Changing a nanobody against a bacterial DUF4258 protein

The surface this nanobody covers lies near the N-terminus of a bacterial DUF4258 domain-containing protein. It takes in the opening strand, a neighbouring helical face and the loop leading into it.

The target sequence: MALVFSGHALKRMIIRNIDPQTVASIIAAGTCIAEYRDDKPFPSRLLSGWDGNRPIHVVAATDIENDLEYIITVYEPETGKWDESFTKRRTL

The starting nanobody: EVQLVESGGGLVQPGGSLRLSCAASGRTDSITTMGWYRQAPGKGRELVAGIKRSSGSKGYADSVKGRFTISRDNAKNTLYLQMNSLRPEDTAVYYCAFYRAEIIDGFLIVTLYWGQGTLVTVSS

Predicted structure:
Amino acid sequence: MALVFSGHALKRMIIRNIDPQTVASIIAAGTCIAEYRDDKPFPSRLLSGWDGNRPIHVVAATDIENDLEYIITVYEPETGKWDESFTKRRTL
Amino acid sequence: EVQLVESGGGLVQPGGSLRLSCAASGRTDSITTMGWYRQAPGKGRELVAGIKRSSGSKGYADSVKGRFTISRDNAKNTLYLQMNSLRPEDTAVYYCAFYRAEIIDGFLIVTLYWGQGTLVTVSS
Repeated sequence: MALVFSGHALKRMIIRNIDPQTVASIIAAGTCIAEYRDDKPFPSRLLSGWDGNRPIHVVAATDIENDLEYIITVYEPETGKWDESFTKRRTL
Repeated sequence: EVQLVESGGGLVQPGGSLRLSCAASGRTDSITTMGWYRQAPGKGRELVAGIKRSSGSKGYADSVKGRFTISRDNAKNTLYLQMNSLRPEDTAVYYCAFYRAEIIDGFLIVTLYWGQGTLVTVSS
């Protein structure tokens, strides 16, 4: 399995102080909390994981034929919008 | 390519110890991070411990801190996990993983290599 980061995606991760290895571990062992099976050119999913005590969400598109994960976005979810596990949106 | 072979799993009583080994072969020159994952029956895979090649910096899951120690021997291309004070909830198949990071045509490519796993059973 290989993860693909563009220069722009990597720059945003550096600004947010998120290592590529943290993203890789979330792809490998994170909780899948949403799937977007109709996304083009590849289906994508939202994964939740942790960098120490910091919650991290990763959106990745899966090219299953080539065993590649394209990293679309990486962010720290807002505490007020998510439950304590950061896997369910709070209803407002 | 990189091939990983885990060994050292087995049956052990609660409170016991095991040492897992992961022998790496092939093209290991750009490996940046190594780690251990585990998967209990019916559960998702979880990160247990990791170590960065350049700095030697180590990280552990909260559930194993103080009981497990990750280490490596670069001369032998071998990664270790010392597991002490084992508990029944540590029962799982343990996988070692190596991370390769390369820049190809302006993209960062991170490749994960996995072993086939070694079973650890902690039971009375």

The target's strand runs from M1 to F5, its D19 sits in the loop, and its helical residues here include L10 and much of the stretch from P20 to A29. Numbering is sequential along each chain, with no antibody scheme. Every structure and outcome here is computed, and none is confirmed by experiment. Each round is compared with the parent, the best design so far, and every change is in the binder.

1. If we can only afford variants predicted to bind better, does Y99K/V110T qualify? It doesn't; predicted binding drops sharply. In the parent's CDR3, Y99 rests on target A24, while V110 pairs its backbone with target L3 and lies against target F5. The variant has no reliable placement, perhaps because these nonpolar contacts tolerate added charge and polarity poorly.

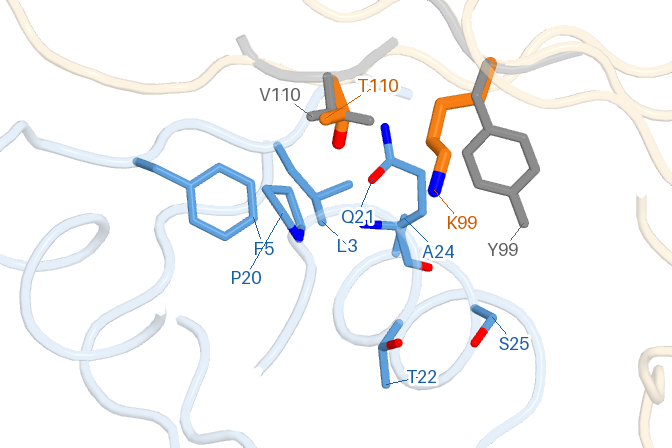
V110T and Y99K are laid onto the parent's pose near target L3, F5 and A24, with old side chains gray, new ones orange and target residues blue. Here and below, any dashes link polar atoms that lie close in one sampled model; the text counts only contacts that most of the models share.

2. Should we prioritize L112M when choosing what to make? Yes; predicted binding rises, and this becomes the parent. This CDR3 position keeps its backbone hydrogen bond and packing with target M1, and methionine also reaches target L3 and A24. A flexible, unbranched nonpolar chain may settle more easily between strand and helix.

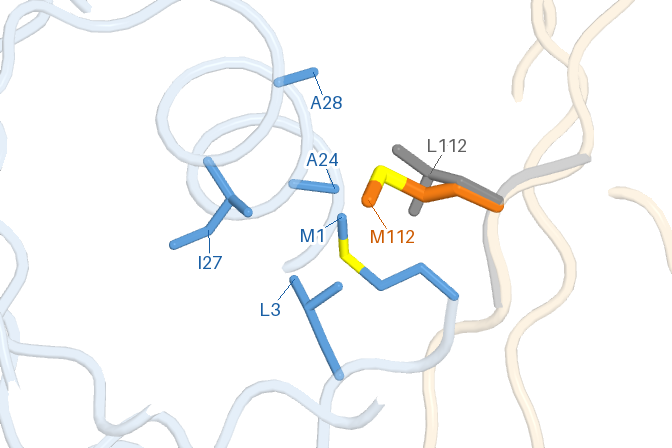
L112M is shown with target M1, L3, A24, I27 and A28.

3. Would L108I strengthen the modelled grip? No, it is predicted to weaken it greatly. L108 in CDR3 bonds to the backbone of target F5 and nestles among target F5, L10 and P20. With isoleucine, no trustworthy complex emerges. The side chains are the same size, so the position of the branch probably matters.

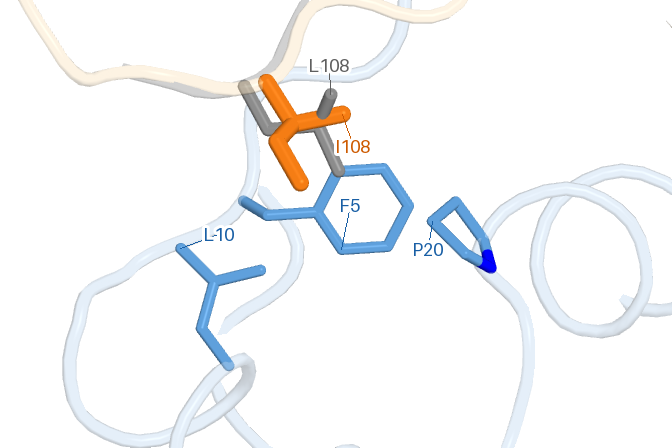
L108I is shown with target F5, L10 and P20.

4. Can anyone tell me whether T33S/Y99F is predicted to bind more tightly or more loosely than the parent? Far more tightly, by the prediction, and both changes carry forward. Position 33 in CDR1 still touches target Q21. F99 spreads from target A24 onto Q21 and S25, although the binder's framework Y37 leaves target A28. Shedding the hydroxyl may let the ring seat better, but the serine could share the credit.

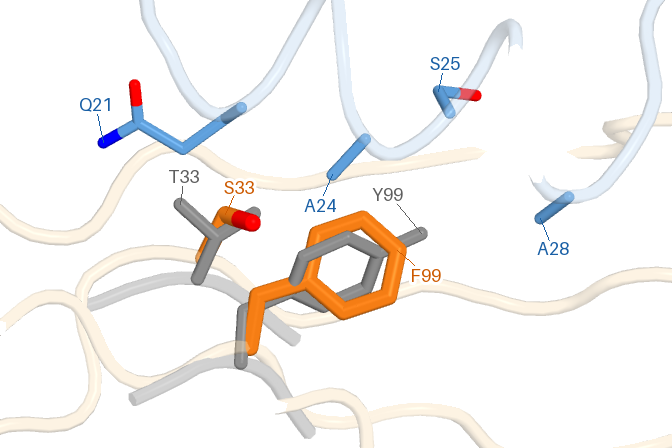
Y99F and T33S appear beside target Q21, A24, S25 and A28.

5. Does K52H/F99V earn a place on a tight budget? It doesn't; computed binding goes down. In CDR2, the salt bridge from K52 to target D19 gives way to a histidine hydrogen bond with target Q21. Valine keeps target Q21 and A24 but misses S25, and binder Y37 trades its hydrogen bond to target S25 for contact with target A28. Losing either the charge or the ring could be responsible.

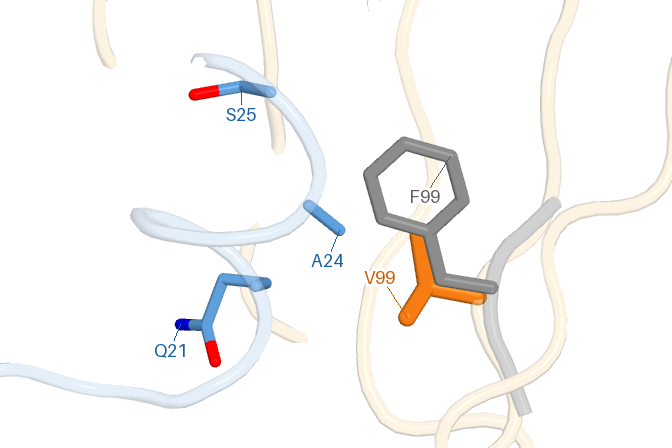
F99V appears beside target Q21, A24 and S25.

6. Should M112I move up our queue? No, move it down; predicted binding falls. Isoleucine retains the backbone bond to target M1 and the packing against target M1 and L3. It even adds target A24, which methionine lacks in this parent, while binder F99 loses target Q21. These contacts don't clearly explain the result.

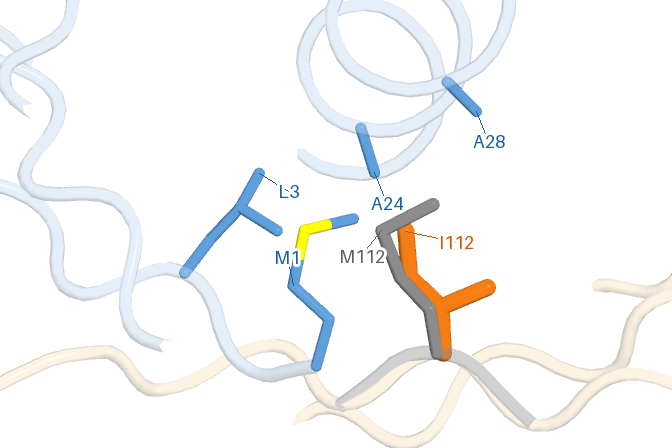
M112I is drawn with target M1, L3, A24 and A28.

7. Would T32S firm up the predicted hold on the target? No, modelled binding stays roughly where it was, and the parent keeps threonine. Either CDR1 residue hydrogen-bonds to target Q21, and serine also leans against it. The shared hydroxyl seems to matter more than threonine's methyl group.

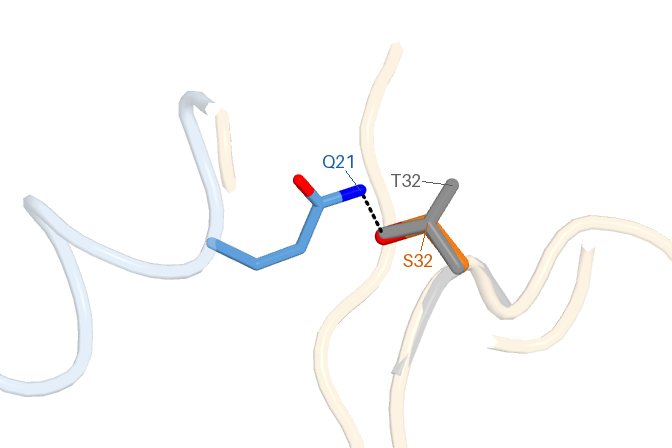
T32S is drawn with target Q21.

8. Would you expect S33L/F107H to bind more tightly or more loosely? More loosely, the prediction says. Leucine meets target Q21 as serine does, while CDR3 position 107 goes from grazing target F5 to having no steady partner. Leucine may be too bulky beside the glutamine, but the contacts leave the cause open.

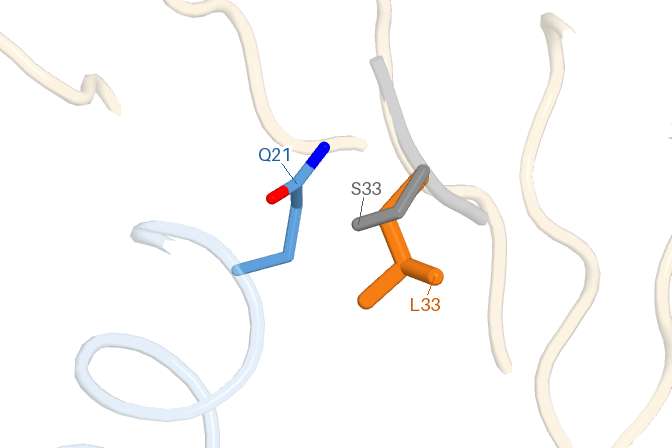
S33L is shown next to target Q21.

9. With money only for predicted gains, do we order S33F/F99A/F107T/V110G? We don't; computed binding plunges, and no dependable bound arrangement is found. The changes strip away side chains that cover target Q21, A24, S25 and F5 in the parent, and put a large ring where serine meets Q21. Lost packing and crowding are both plausible, and we cannot separate them.

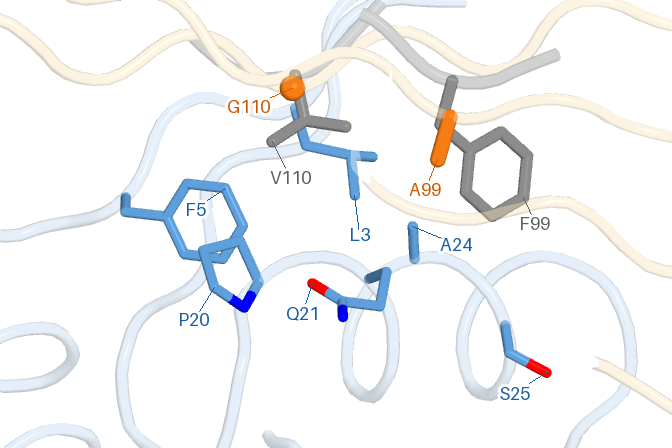
V110G and F99A are shown with target L3, F5, P20, Q21, A24 and S25.

10. Does S33R/F99M/I109V/M112F deserve priority? No; predicted binding falls steeply. In the parent, S33 and F99 lie on the target helix, I109 on target V4, and M112 on target M1 and L3. The variant cannot be placed with confidence, so we have no new contacts to read. Reshaping the helix and strand contacts together may spoil the fit.

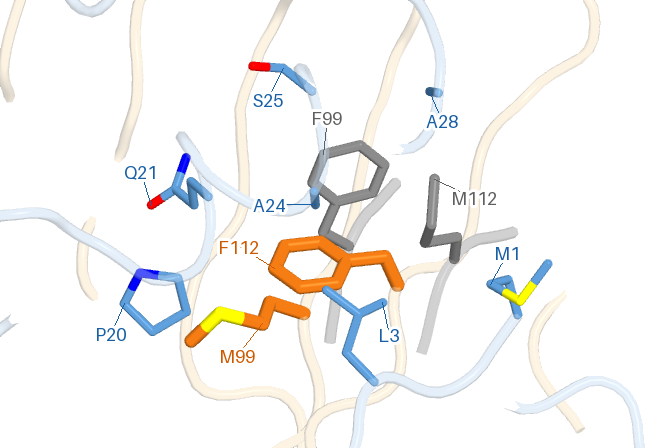
M112F and F99M appear among target M1, L3, Q21, A24 and S25.

11. Would K52G/M112G give a stronger computed grip? No, the predicted grip is much weaker. G52 loses the salt bridge to target D19. G112 keeps its backbone bond to target M1 but none of the packing, and binder F99 slips off target Q21 and S25. Backbone pairing apparently cannot make up for missing side chains.

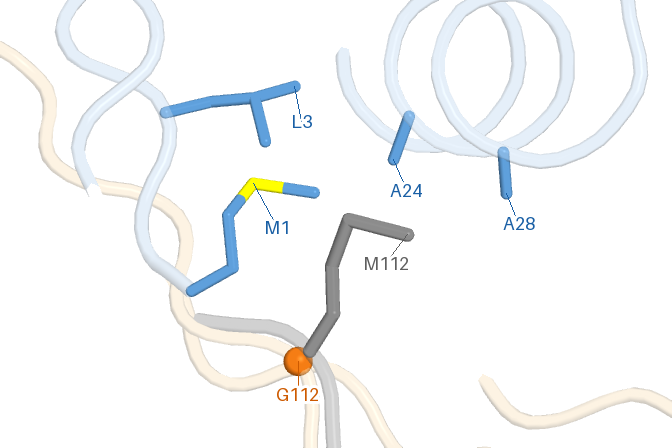
M112G appears with target M1, L3, A24 and A28.

12. Would someone kindly say whether T32R/S33D should be tighter or looser in the prediction? Much looser as modelled, unfortunately. Arginine only brushes target Q21, where threonine makes a hydrogen bond. Aspartate still touches that glutamine, but binder F99 loses target S25. This part of CDR1 seems to suit small, uncharged side chains, though neither change is tested alone.

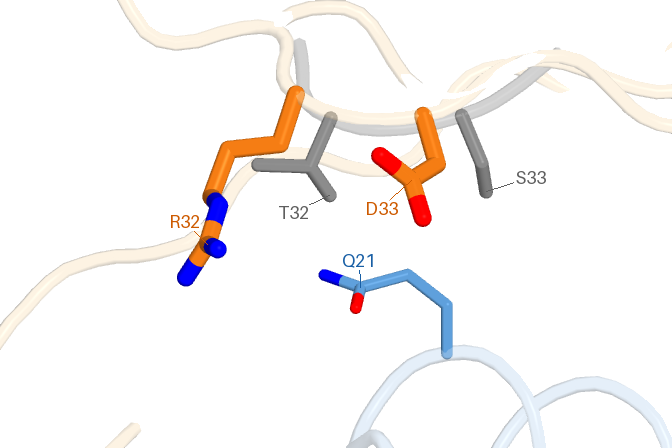
S33D and T32R are drawn beside target Q21.

13. Is M112K worth a slot reserved for predicted improvements? It isn't; expected binding goes far down, and the complex has no convincing pose. Lysine is long and unbranched like methionine, but it brings a charge to where the parent packs against target M1 and L3. Burying that charge among nonpolar groups is probably costly.

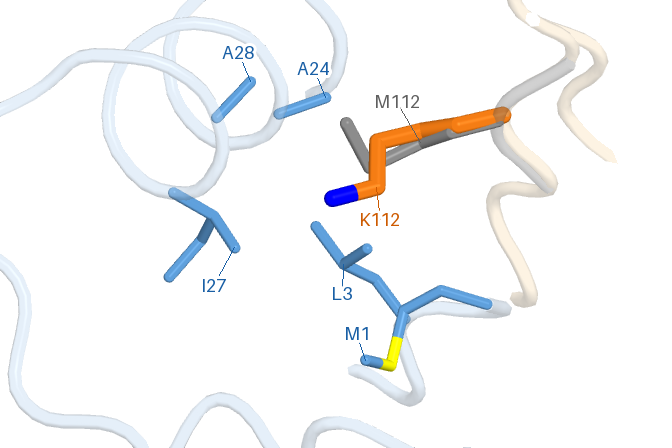
M112K is drawn among target M1, L3, A24, I27 and A28.

14. Should we put S30G/K52R/A101I/F107R ahead of the parent? Yes; predicted binding rises, and all four changes carry forward. R52 keeps the salt bridge to target D19, adding a hydrogen bond to target T22 and packing against target Q21. In CDR3, I101 reaches target P20 and Q21, where alanine has no steady contact. Position 30 stays off the target, and 107 merely skims target V4 instead of F5. The contacts point toward R52 and I101, but neither is isolated.

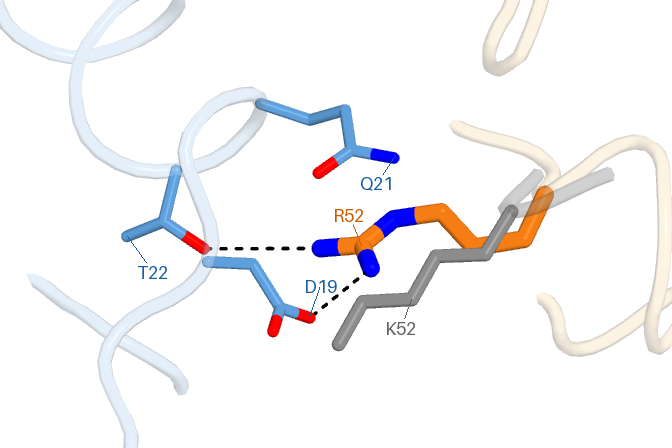
K52R is shown with target D19, Q21 and T22.

15. Would F99P tighten the modelled hold? No, it is predicted to loosen it. Phenylalanine covers target Q21, A24 and S25, whereas proline hardly reaches Q21. Binder T32 and Y37 lose their hydrogen bonds and R52 its packing on target Q21, though Y37 regains target A28. The ring may help position its neighbours on the helix.

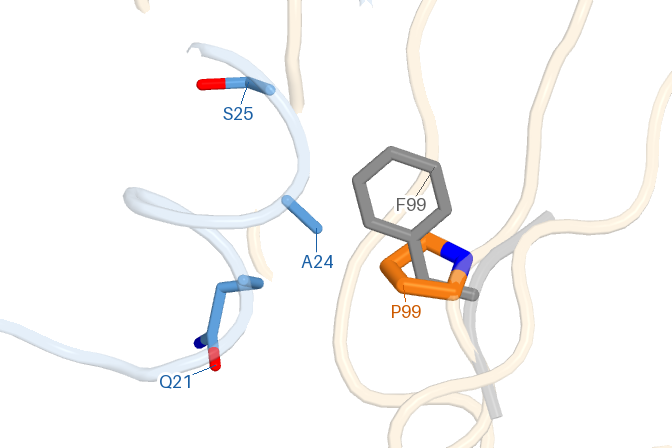
F99P is shown with target Q21, A24 and S25.

16. What would you forecast for I101L/L108E, tighter or looser? Far looser, according to the calculation. L101 keeps target P20 but loses Q21. E108 retains the backbone bond to target F5 and contact with target L10, yet gives up leucine's packing against F5 and P20. A carboxylate likely suits this greasy patch poorly, although the change at 101 may contribute.

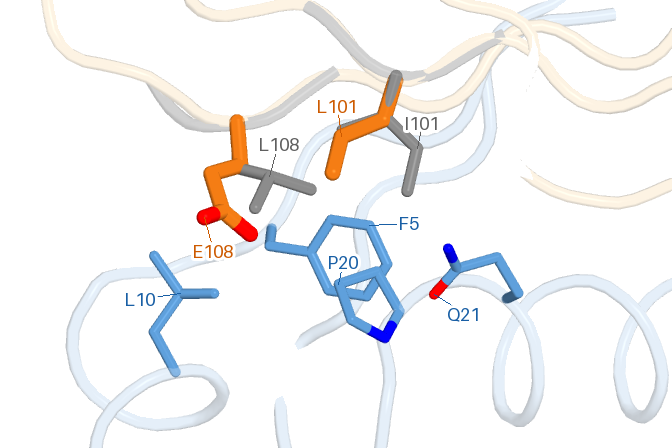
L108E and I101L appear with target F5, L10, P20 and Q21.

17. If only predicted gains get funded, does V110Q make the cut? It doesn't; computed binding goes down a long way. Glutamine preserves the pairing with target L3, touches target P20 and adds hydrogen bonds to the backbone of target P20 and Q21. However, valine's packing on target F5 disappears, as do the contacts of binder T32 and R52 with target Q21 and of binder F99 with target S25. The new bonds seemingly cannot repay the disturbed fit.

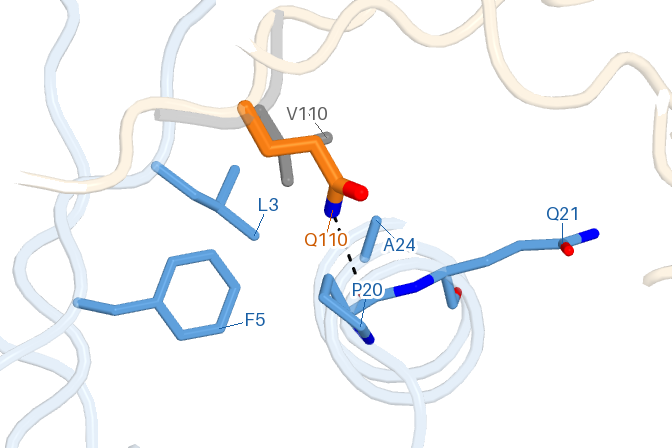
V110Q appears with target L3, F5, P20, Q21 and A24.

18. Should R52Q/R107S be among the first we make? No, set it aside; predicted binding falls. Glutamine touches and hydrogen-bonds to target Q21 but gives up arginine's links to target D19 and T22. Binder T32 and I101 also lose target Q21. Position 107 only grazes target V4 either way, so the missing salt bridge is the likelier cause.

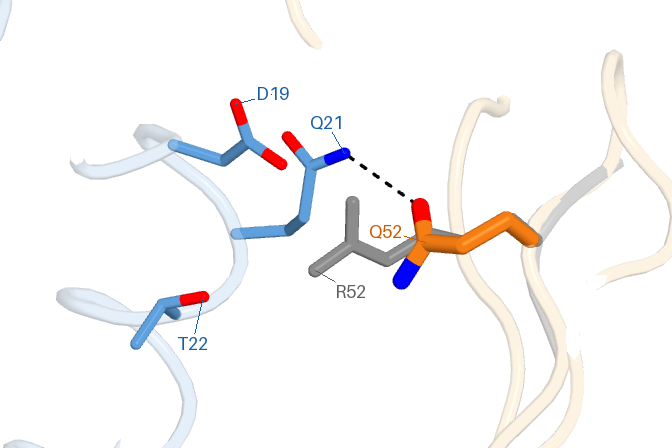
R52Q is drawn with target D19, Q21 and T22.

19. Would L108D improve the predicted grip? No, the modelled grip weakens greatly. Aspartate holds the backbone bond to target F5 and still meets target L10, but leucine's packing on target F5 and P20 is gone. Binder V110 picks up target P20, while binder T32 and I101 lose target Q21. As a lone change, this supports the inference that the patch wants a nonpolar side chain.

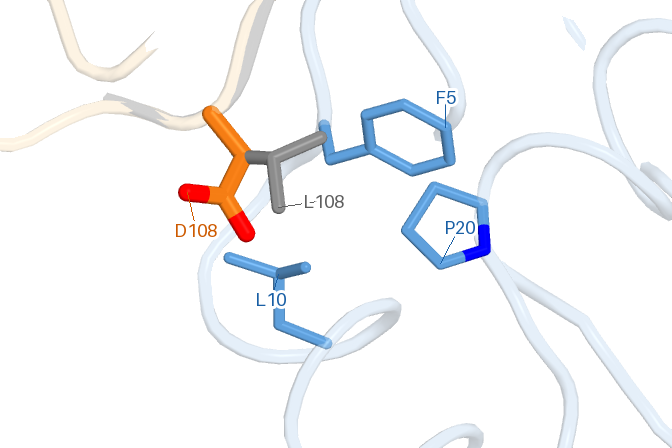
L108D is drawn with target F5, L10 and P20.

The best design overall comes from round 14 and carries S30G/T33S/K52R/Y99F/A101I/F107R/L112M. It is predicted to bind far better than the starting nanobody, and its interface is modelled with confidence.

Its sequence: EVQLVESGGGLVQPGGSLRLSCAASGRTDGITSMGWYRQAPGKGRELVAGIRRSSGSKGYADSVKGRFTISRDNAKNTLYLQMNSLRPEDTAVYYCAFFRIEIIDGRLIVTMYWGQGTLVTVSS

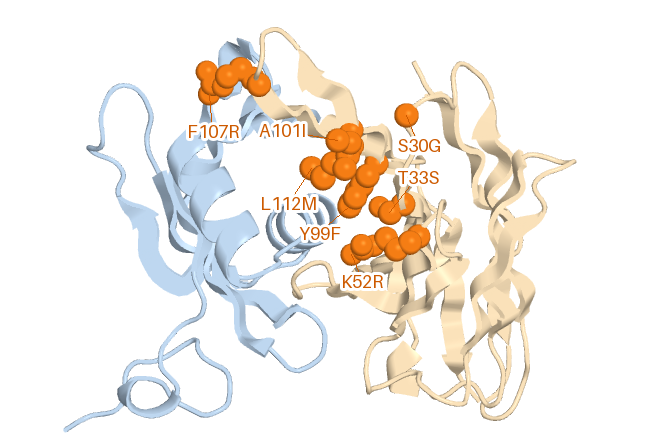
The whole final complex is shown with the target pale blue, the binder pale orange and the side chains that differ from the start as orange spheres.

So what does this target want from a binder? Along its strand, the predictions favor a CDR3 whose positions 108, 110 and 112 pair backbone to backbone with target F5, L3 and M1. They also favor nonpolar side chains of particular shapes there: leucine at 108, valine at 110 and methionine at 112, with I109 resting on target V4.

On the helix and loop, the predictions favor phenylalanine at binder position 99, small hydroxyl-bearing residues at 32 and 33 beside target Q21, and a positive charge at 52 facing target D19. Arginine at 52 and isoleucine at 101 belong to the best combination, though their separate worth is unknown. The binder's framework completes the surface, with Y37 on target S25 and A29, and R45 and W114 at target A28.

The predictions argue against charge at 108 or 112, isoleucine at either, a polar side chain at 110 and losing the ring at 99. On the less direct evidence of combined changes, they also disfavor a neutral residue at 52 and bulk or charge at 32 and 33. Above all, they favor keeping the close nonpolar fit, even over gaining new hydrogen bonds.